The starting design is a 124-residue nanobody against Immunity protein 50. Its three CDR loops and part of its framework lie across an acidic face made largely of strands. All structures and binding outcomes here are computational predictions, and none has been measured.

Target: MISHAELVESIFGYWPEFSDGRIEFFSFEQPGIVCLRIFYIDSNIQKAAAVSLRFTGVIDIDLSEVLSENVIDVLSVSSTSPAIVTIEGCYGLCGTFKCTSAEVTSVVPNNSFKADGYAAA

Starting nanobody: EVQLVESGGGLVQPGGSLRLSCAASGRTDGVTRMGWYRQAPGKGRELVAGIGTRGGRTGYADSVKGRFTISRDNAKNTLYLQMNSLRPEDTAVYYCAFRTRSETGGTVTTKYYWGQGTLVTVSS

Backbone model:
């Protein structure tokens, strides 16, 4: 379904829905390439990573509310062919598109993540 | 099938505070985001603050960060917007909106439910 999903799973132990993930990068390139980079934190296991995703064969784009900050509630990729990618934002970007291929292109763990270090105010 | 009623708008001086409430009734399963939008005269509707239903993560427009706080009371099925340090440019009709997602037969359907709006006027 998602190529190289194991790169994400090796960090978190599961494939996340990216709840509370922050979109750091979003692009659309013709003919039908969408890229996302999502900074995701699972505070229960104190793991965080920037996850880059590339979708190809993209059609039927119905995306809206791209803002200066875009925060995910759920990102999911269906098992259908073509796959339906759904982004449900708690703030900013939301909507759907279809793709023929989805892959993890990089995972960059954030080893400097601190639950208390930047709440210093 | 979700009804939203806003309250708490009014006239306030610059620097003042207001708290908006949005009472939800009807079927609220499937709600993925709750948010406050505003529309100033002659301008488009803009998302001011949002809160997700799973993690409680919040997000804010740059123009209101540090001044506005979105929150919810799950027991009362009510969404709040605490607005502090109000400015004349915050004058707008404020709308509560619930975004829902449903899946039927492999088809994903997204729908927004809107309240009627509550006017906030910040007079200099």
């Amino acid at each position: 379904m998602i190529s190289h999903a194991e790169l994400v799973e090796s960090i978190f132990g599961y494939w996340p829905e990216f709840s509370d993930g922050r979109i750091e990068f979003f692009s659309f390139e013709q003919p039908g390439i969408v890229c996302l980079r999502i900074f995701y934190i699972d505070s229960n296991i104190q793991k965080a990573a920037a996850v880059s995703l590339r979708f190809t064969g993209v059609i039927d784009i119905d995306l809206s509310e791209v803002l200066s900050e875009n925060v995910i509630d759920v990102l999911s990729v269906s098992s259908t062919s073509p796959a339906i990618v759904t982004i449900e934002g708690c703030y900013g970007l939301c909507g759907t598109f279809k793709c023929t291929s989805a892959e993890v292109t990089s995972v960059v763990p954030n080893n400097s993540f601190k639950a208390d270090g930047y709440a210093a105010a | 099938e979700v009804q939203l009623v806003e309250s708490g708008g009014g006239l306030v001086q610059p620097g003042g505070s207001l708290r908006l409430s949005c009472a939800a009734s009807g079927r609220t399963d499937g709600v993925t985001r709750m948010g406050w939008y505003r529309q100033a005269p002659g301008k488009g509707r803009e998302l001011v603050a949002g809160i997700g239903t799973r993690g409680g993560r919040t997000g804010y427009a740059d123009s209101v960060k540090g001044r506005f706080t979105i929150s919810r009371d799950n027991a009362k099925n009510t969404l709040y917007l605490q607005m502090n340090s109000l400015r004349p440019e915050d004058t707008a009709v404020y709308y509560c909106a619930f975004r829902t997602r449903s899946e039927t037969g492999g088809t994903v359907t997204t729908k927004y439910y809107w309240g009627q709006g509550t006017l906030v006027t910040v007079s200099s």

Numbering runs sequentially along each chain, not by an antibody scheme. The binder's R33, R54, K65 and R101 form salt bridges with the target's E65, E17, E69 and E88, respectively, while framework L47 rests against target L67 and Y91. Each trial mutates the baseline, the best binder so far.

## Trial 1

Problem: CDR2's R54 pairs with target E17 and touches D73 and V74. Rank R to L at position 54 against the baseline: which is predicted to bind more strongly?

Solution: The variant appears stronger and becomes the baseline. L54 meets target E88 and hydrogen-bonds to D73 through its backbone. Binder R57 gains bonds to target D20 and D73, so the loop probably settles more snugly.

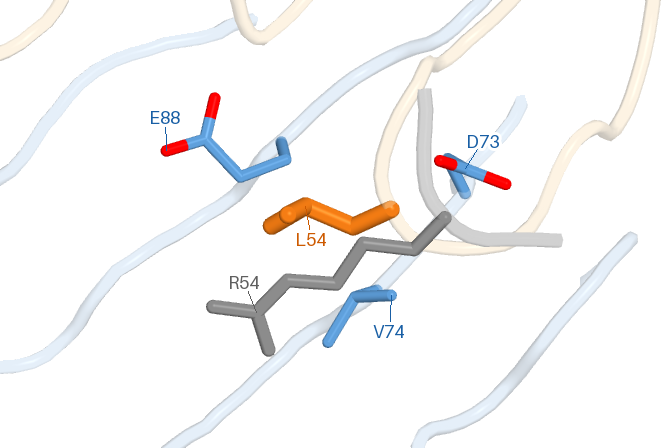
R to L at position 54 near target D73, V74 and E88, with the old side chain gray, the new orange and the target blue. In every panel, a dashed line is a polar contact in that particular model; only those that persist from model to model count as bonds in the text.

## Trial 2

Problem: CDR1's R33 pairs with target E65, touches C90 and hydrogen-bonds to the G89 and G92 backbones. Is R to T at position 33 deleterious to predicted binding?

Solution: Yes, severely, and the binder can no longer be placed reliably. Threonine is probably too short to span these partners, and it lacks the charge.

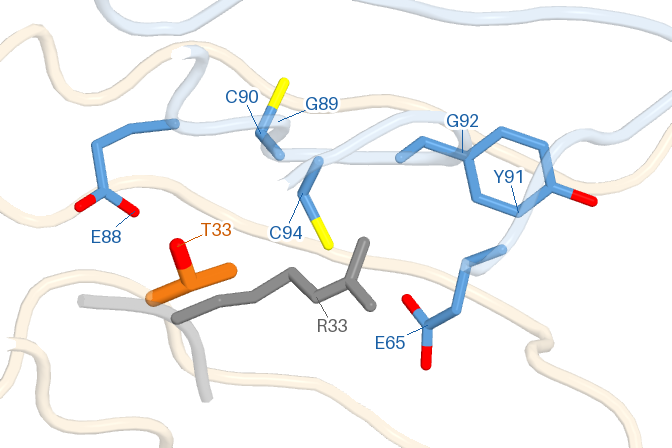
R to T at position 33, with target E65, G89, C90 and G92.

## Trial 3

Problem: Binder G52 grazes target D73 and C90, L54 contacts D73 and E88, and E103 brushes I84. Would G to S at position 52, L to V at 54 and E to P at 103 make predicted binding better or worse?

Solution: Far worse, with no dependable pose. Serine may crowd a close approach, or proline may distort CDR3, but the causes cannot be separated.

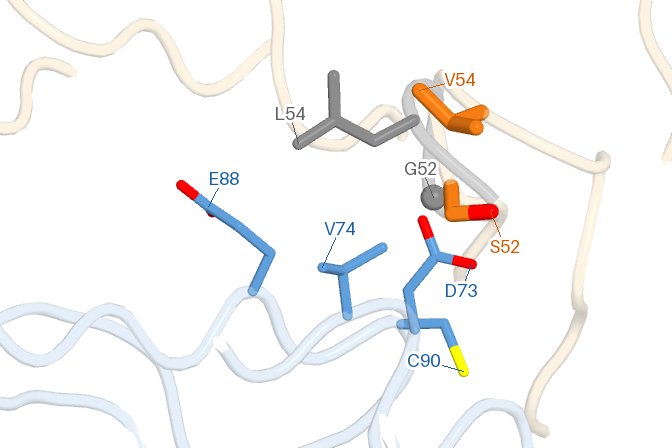
G to S at position 52 and L to V at 54, overlaid on the earlier pose near target D73, E88 and C90.

## Trial 4

Problem: CDR2's G55 makes a backbone hydrogen bond to target D73. With G to R at position 55, would predicted binding suffer?

Solution: No, it improves, and the mutation is kept. R55 preserves that bond, touches target V74 and pairs with E17. Restoring the E17 salt bridge lost in trial 1 likely explains the gain.

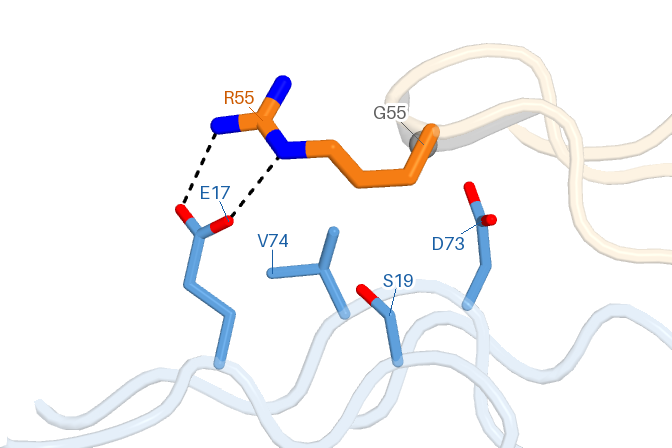
G to R at position 55, with target E17, D73 and V74.

## Trial 5

Problem: Binder L54 contacts target D73 and V74, while D29 and S102 lack steady partners. How does D to S at position 29, with L to R at 54 and S to D at 102, rank against the baseline?

Solution: They look equivalent in prediction, so the baseline stays. R54 gains a salt bridge to target E88, but binder R101 and T32 lose their hold on it. The arginines may be competing for one carboxylate.

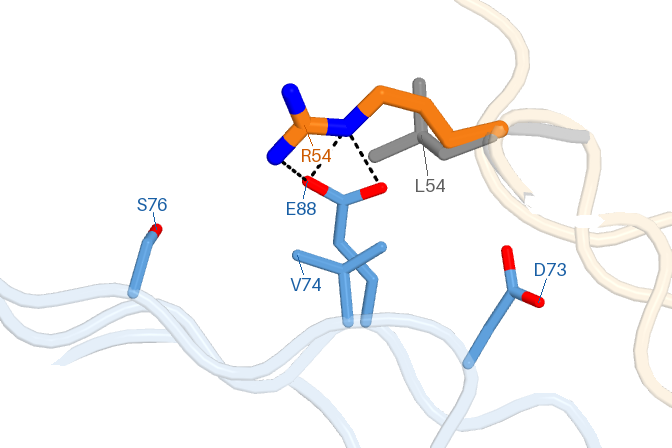
L to R at position 54, with target D73, V74 and E88.

## Trial 6

Problem: CDR1's G30 makes no lasting target contact. Is G to S at position 30 deleterious?

Solution: No, it is predicted to be neutral and is not retained. Serine finds no partner either.

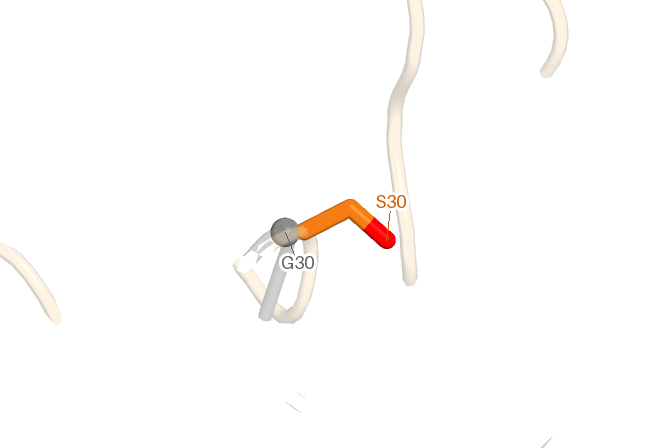
G to S at position 30, with no target residue close enough to draw.

## Trial 7

Problem: CDR2's I51 only skims target C90. Would I to M at position 51 bind better or worse?

Solution: Neither; predicted binding is about the same, and I51 stays. Methionine makes the same glancing contact, probably too marginal to matter.

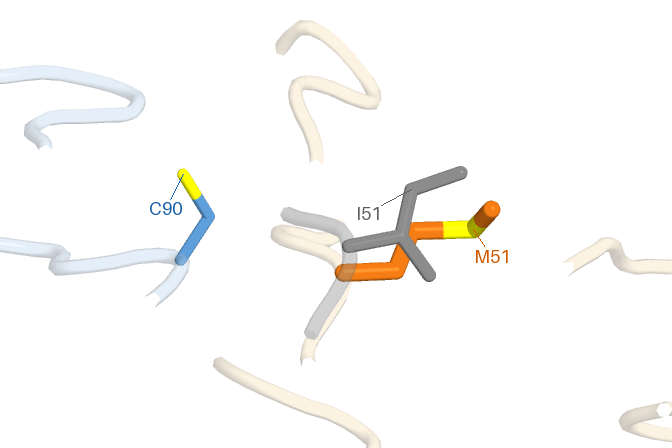
I to M at position 51, with target C90.

## Trial 8

Problem: CDR3's K111 has no stable target partner. With K to Y at position 111, would binding suffer?

Solution: No, it is expected to hold steady, and K111 stays. The ring also goes unpartnered, and contacts lost elsewhere have little apparent cost.

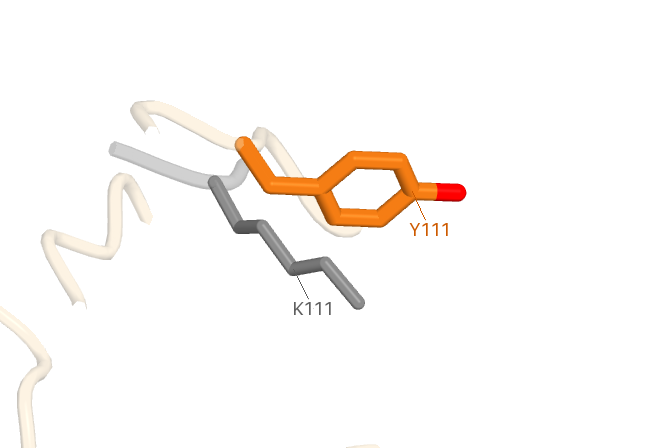
K to Y at position 111, with no target residue close enough to draw.

## Trial 9

Problem: CDR2's R57 lies along target S19, D20 and D73, with a salt bridge to D20 and a backbone bond to D73. Rank R to G at position 57 against the baseline.

Solution: The baseline is predicted to bind more strongly. G57 keeps only the backbone bond, and new contacts elsewhere apparently cannot replace the long side chain.

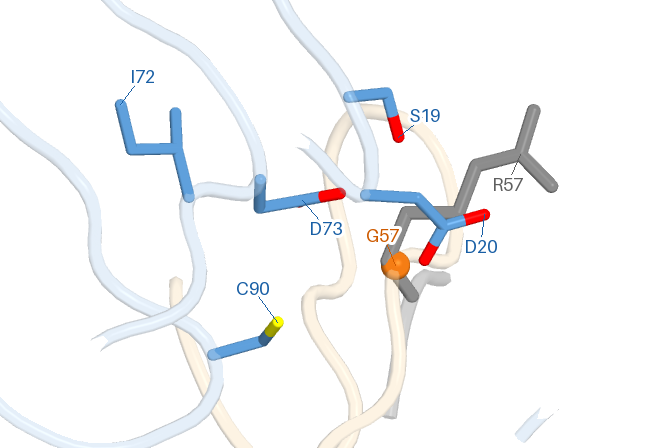
R to G at position 57, with target S19, D20 and D73.

## Trial 10

Problem: Binder L54 contacts target D73 and V74, R101 pairs with E88, and S102 has no steady partner. Are L to R at position 54, R to I at 101 and S to D at 102 jointly deleterious?

Solution: No, they are predicted to be advantageous, and all carry forward. R54 takes over target E88, while binder I101 settles against T96 and V108 against I84 and T96. D102 stays unpartnered, and R57 loses its salt bridge. Compared with trial 5, isoleucine plausibly removes a competing charge and adds nonpolar contact, though position 29 also differs.

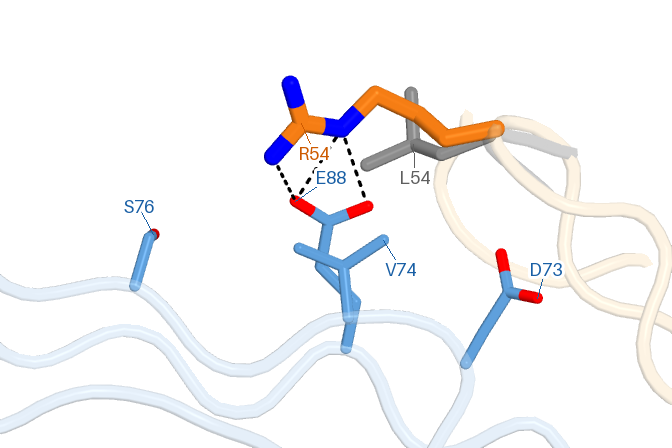
L to R at position 54, with target D73, V74 and E88.

## Trial 11

Problem: CDR2's G59 lightly touches target C90 and Y91. Would G to V at position 59 bind better or worse?

Solution: Far worse in prediction, with no trustworthy pose. The light contact may reflect a gap too narrow for a branched side chain.

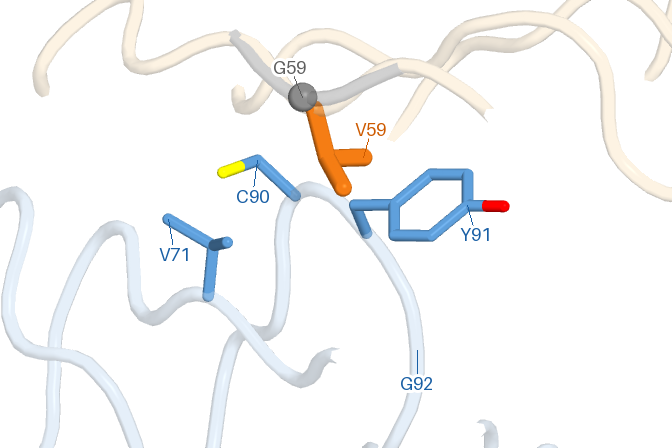
G to V at position 59, overlaid on the earlier pose near target C90 and Y91.

## Trial 12

Problem: Binder V31 lacks steady contacts, R55 engages target E17, S19 and D73, and Y112 hydrogen-bonds to E65. With V to T at position 31, R to G at 55 and Y to T at 112, would binding suffer?

Solution: Yes, it is predicted to weaken. G55 keeps only the backbone bond to target D73, and neither threonine finds a partner. Losing E17 likely hurts, as trial 4 suggests, but losing the tyrosine may contribute.

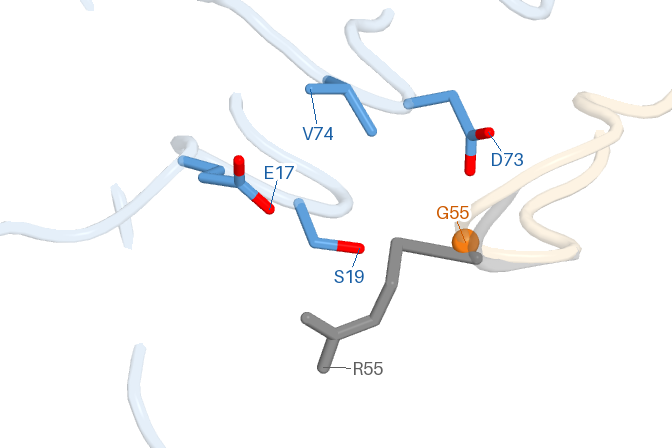
R to G at position 55, with target E17, S19 and D73.

## Trial 13

Problem: CDR1's D29 has no persistent target contact. Rank D to S at position 29 against the baseline.

Solution: Their predicted binding looks equivalent, so D29 stays. Serine is equally unengaged. This points to I101, alongside R54 and D102, as the likely difference between trials 5 and 10.

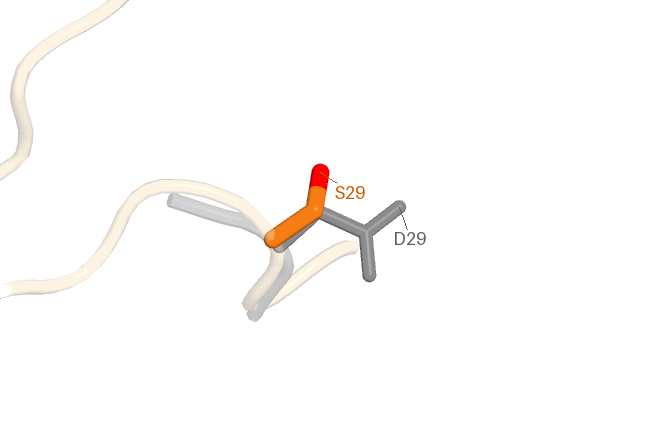
D to S at position 29, with no target residue close enough to draw.

## Trial 14

Problem: Binder R33 engages target E65, C90 and G92, R54 contacts D73, V74 and E88, and R99 rests against C94. Are R to K at position 33, R to I at 54 and R to N at 99 jointly deleterious?

Solution: Yes, the predicted loss is large. K33 preserves arginine's contacts, but I54 gives up target E88 and N99 hardly reaches C94. Reduced positive charge may matter on this acidic face, though no single mutation can be blamed.

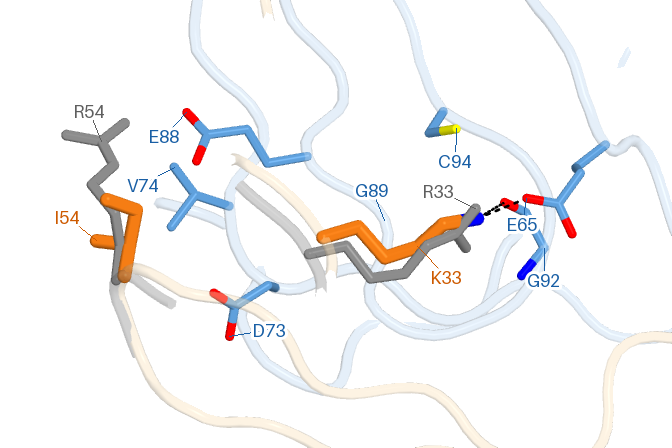
R to K at position 33 and R to I at 54, with target E65, D73, E88 and G92.

## Trial 15

Problem: Binder G52 skims target D73 and C90, G59 skims C90 and Y91, and Y112 bonds to E65. Would G to F at position 52, G to S at 59 and Y to A at 112 bind better or worse?

Solution: Far worse in prediction, and the pose becomes uncertain. Crowding at the glycine sites would fit trials 3 and 11, but removing the tyrosine could also contribute.

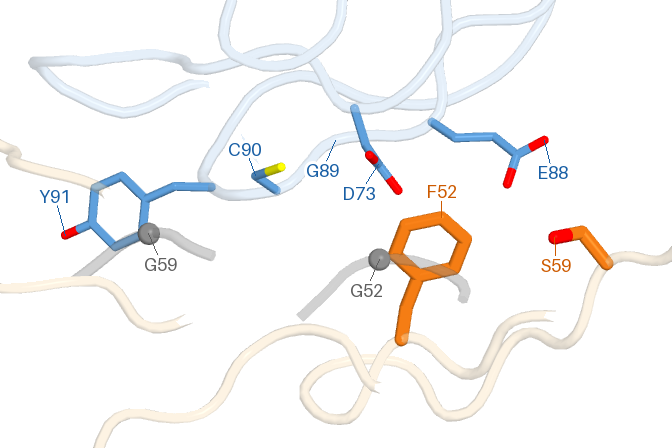
G to F at position 52 and G to S at 59, with target D73, C90 and Y91.

## What the target wants

The best design comes from trial 10 and is predicted to bind far better than the start, with a confidently modelled interface. It carries R55, I101 and D102, with position 54 back to arginine.

Final nanobody: EVQLVESGGGLVQPGGSLRLSCAASGRTDGVTRMGWYRQAPGKGRELVAGIGTRRGRTGYADSVKGRFTISRDNAKNTLYLQMNSLRPEDTAVYYCAFRTIDETGGTVTTKYYWGQGTLVTVSS

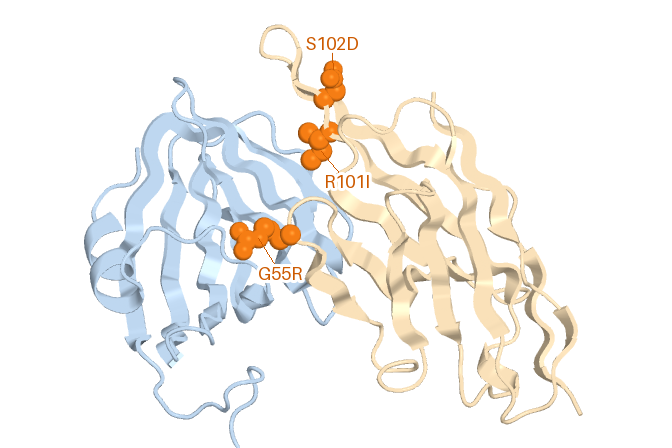
The final complex, with the target pale blue, the binder pale orange and side chains differing from the start as orange spheres.

The predictions favor long, positive binder side chains spread over separate acidic partners: R33 at target E65, R55 at E17 and R57 beside D20. Target E88 seems best served by R54, with nonpolar I101 against T96. The backbone of binder residues 54 to 57 holds target D73. Binder L47 against Y91, R99 against C94, and Y37 and Y112 at E65 add support, although none is tested alone.

The predictions argue against a short side chain at binder position 33, glycine at 55 or 57, and enlarging G59 or, less certainly, G52. A second arginine aimed at target E88 appears to add nothing, as do the substitutions tried at binder positions 29, 30, 51 and 111.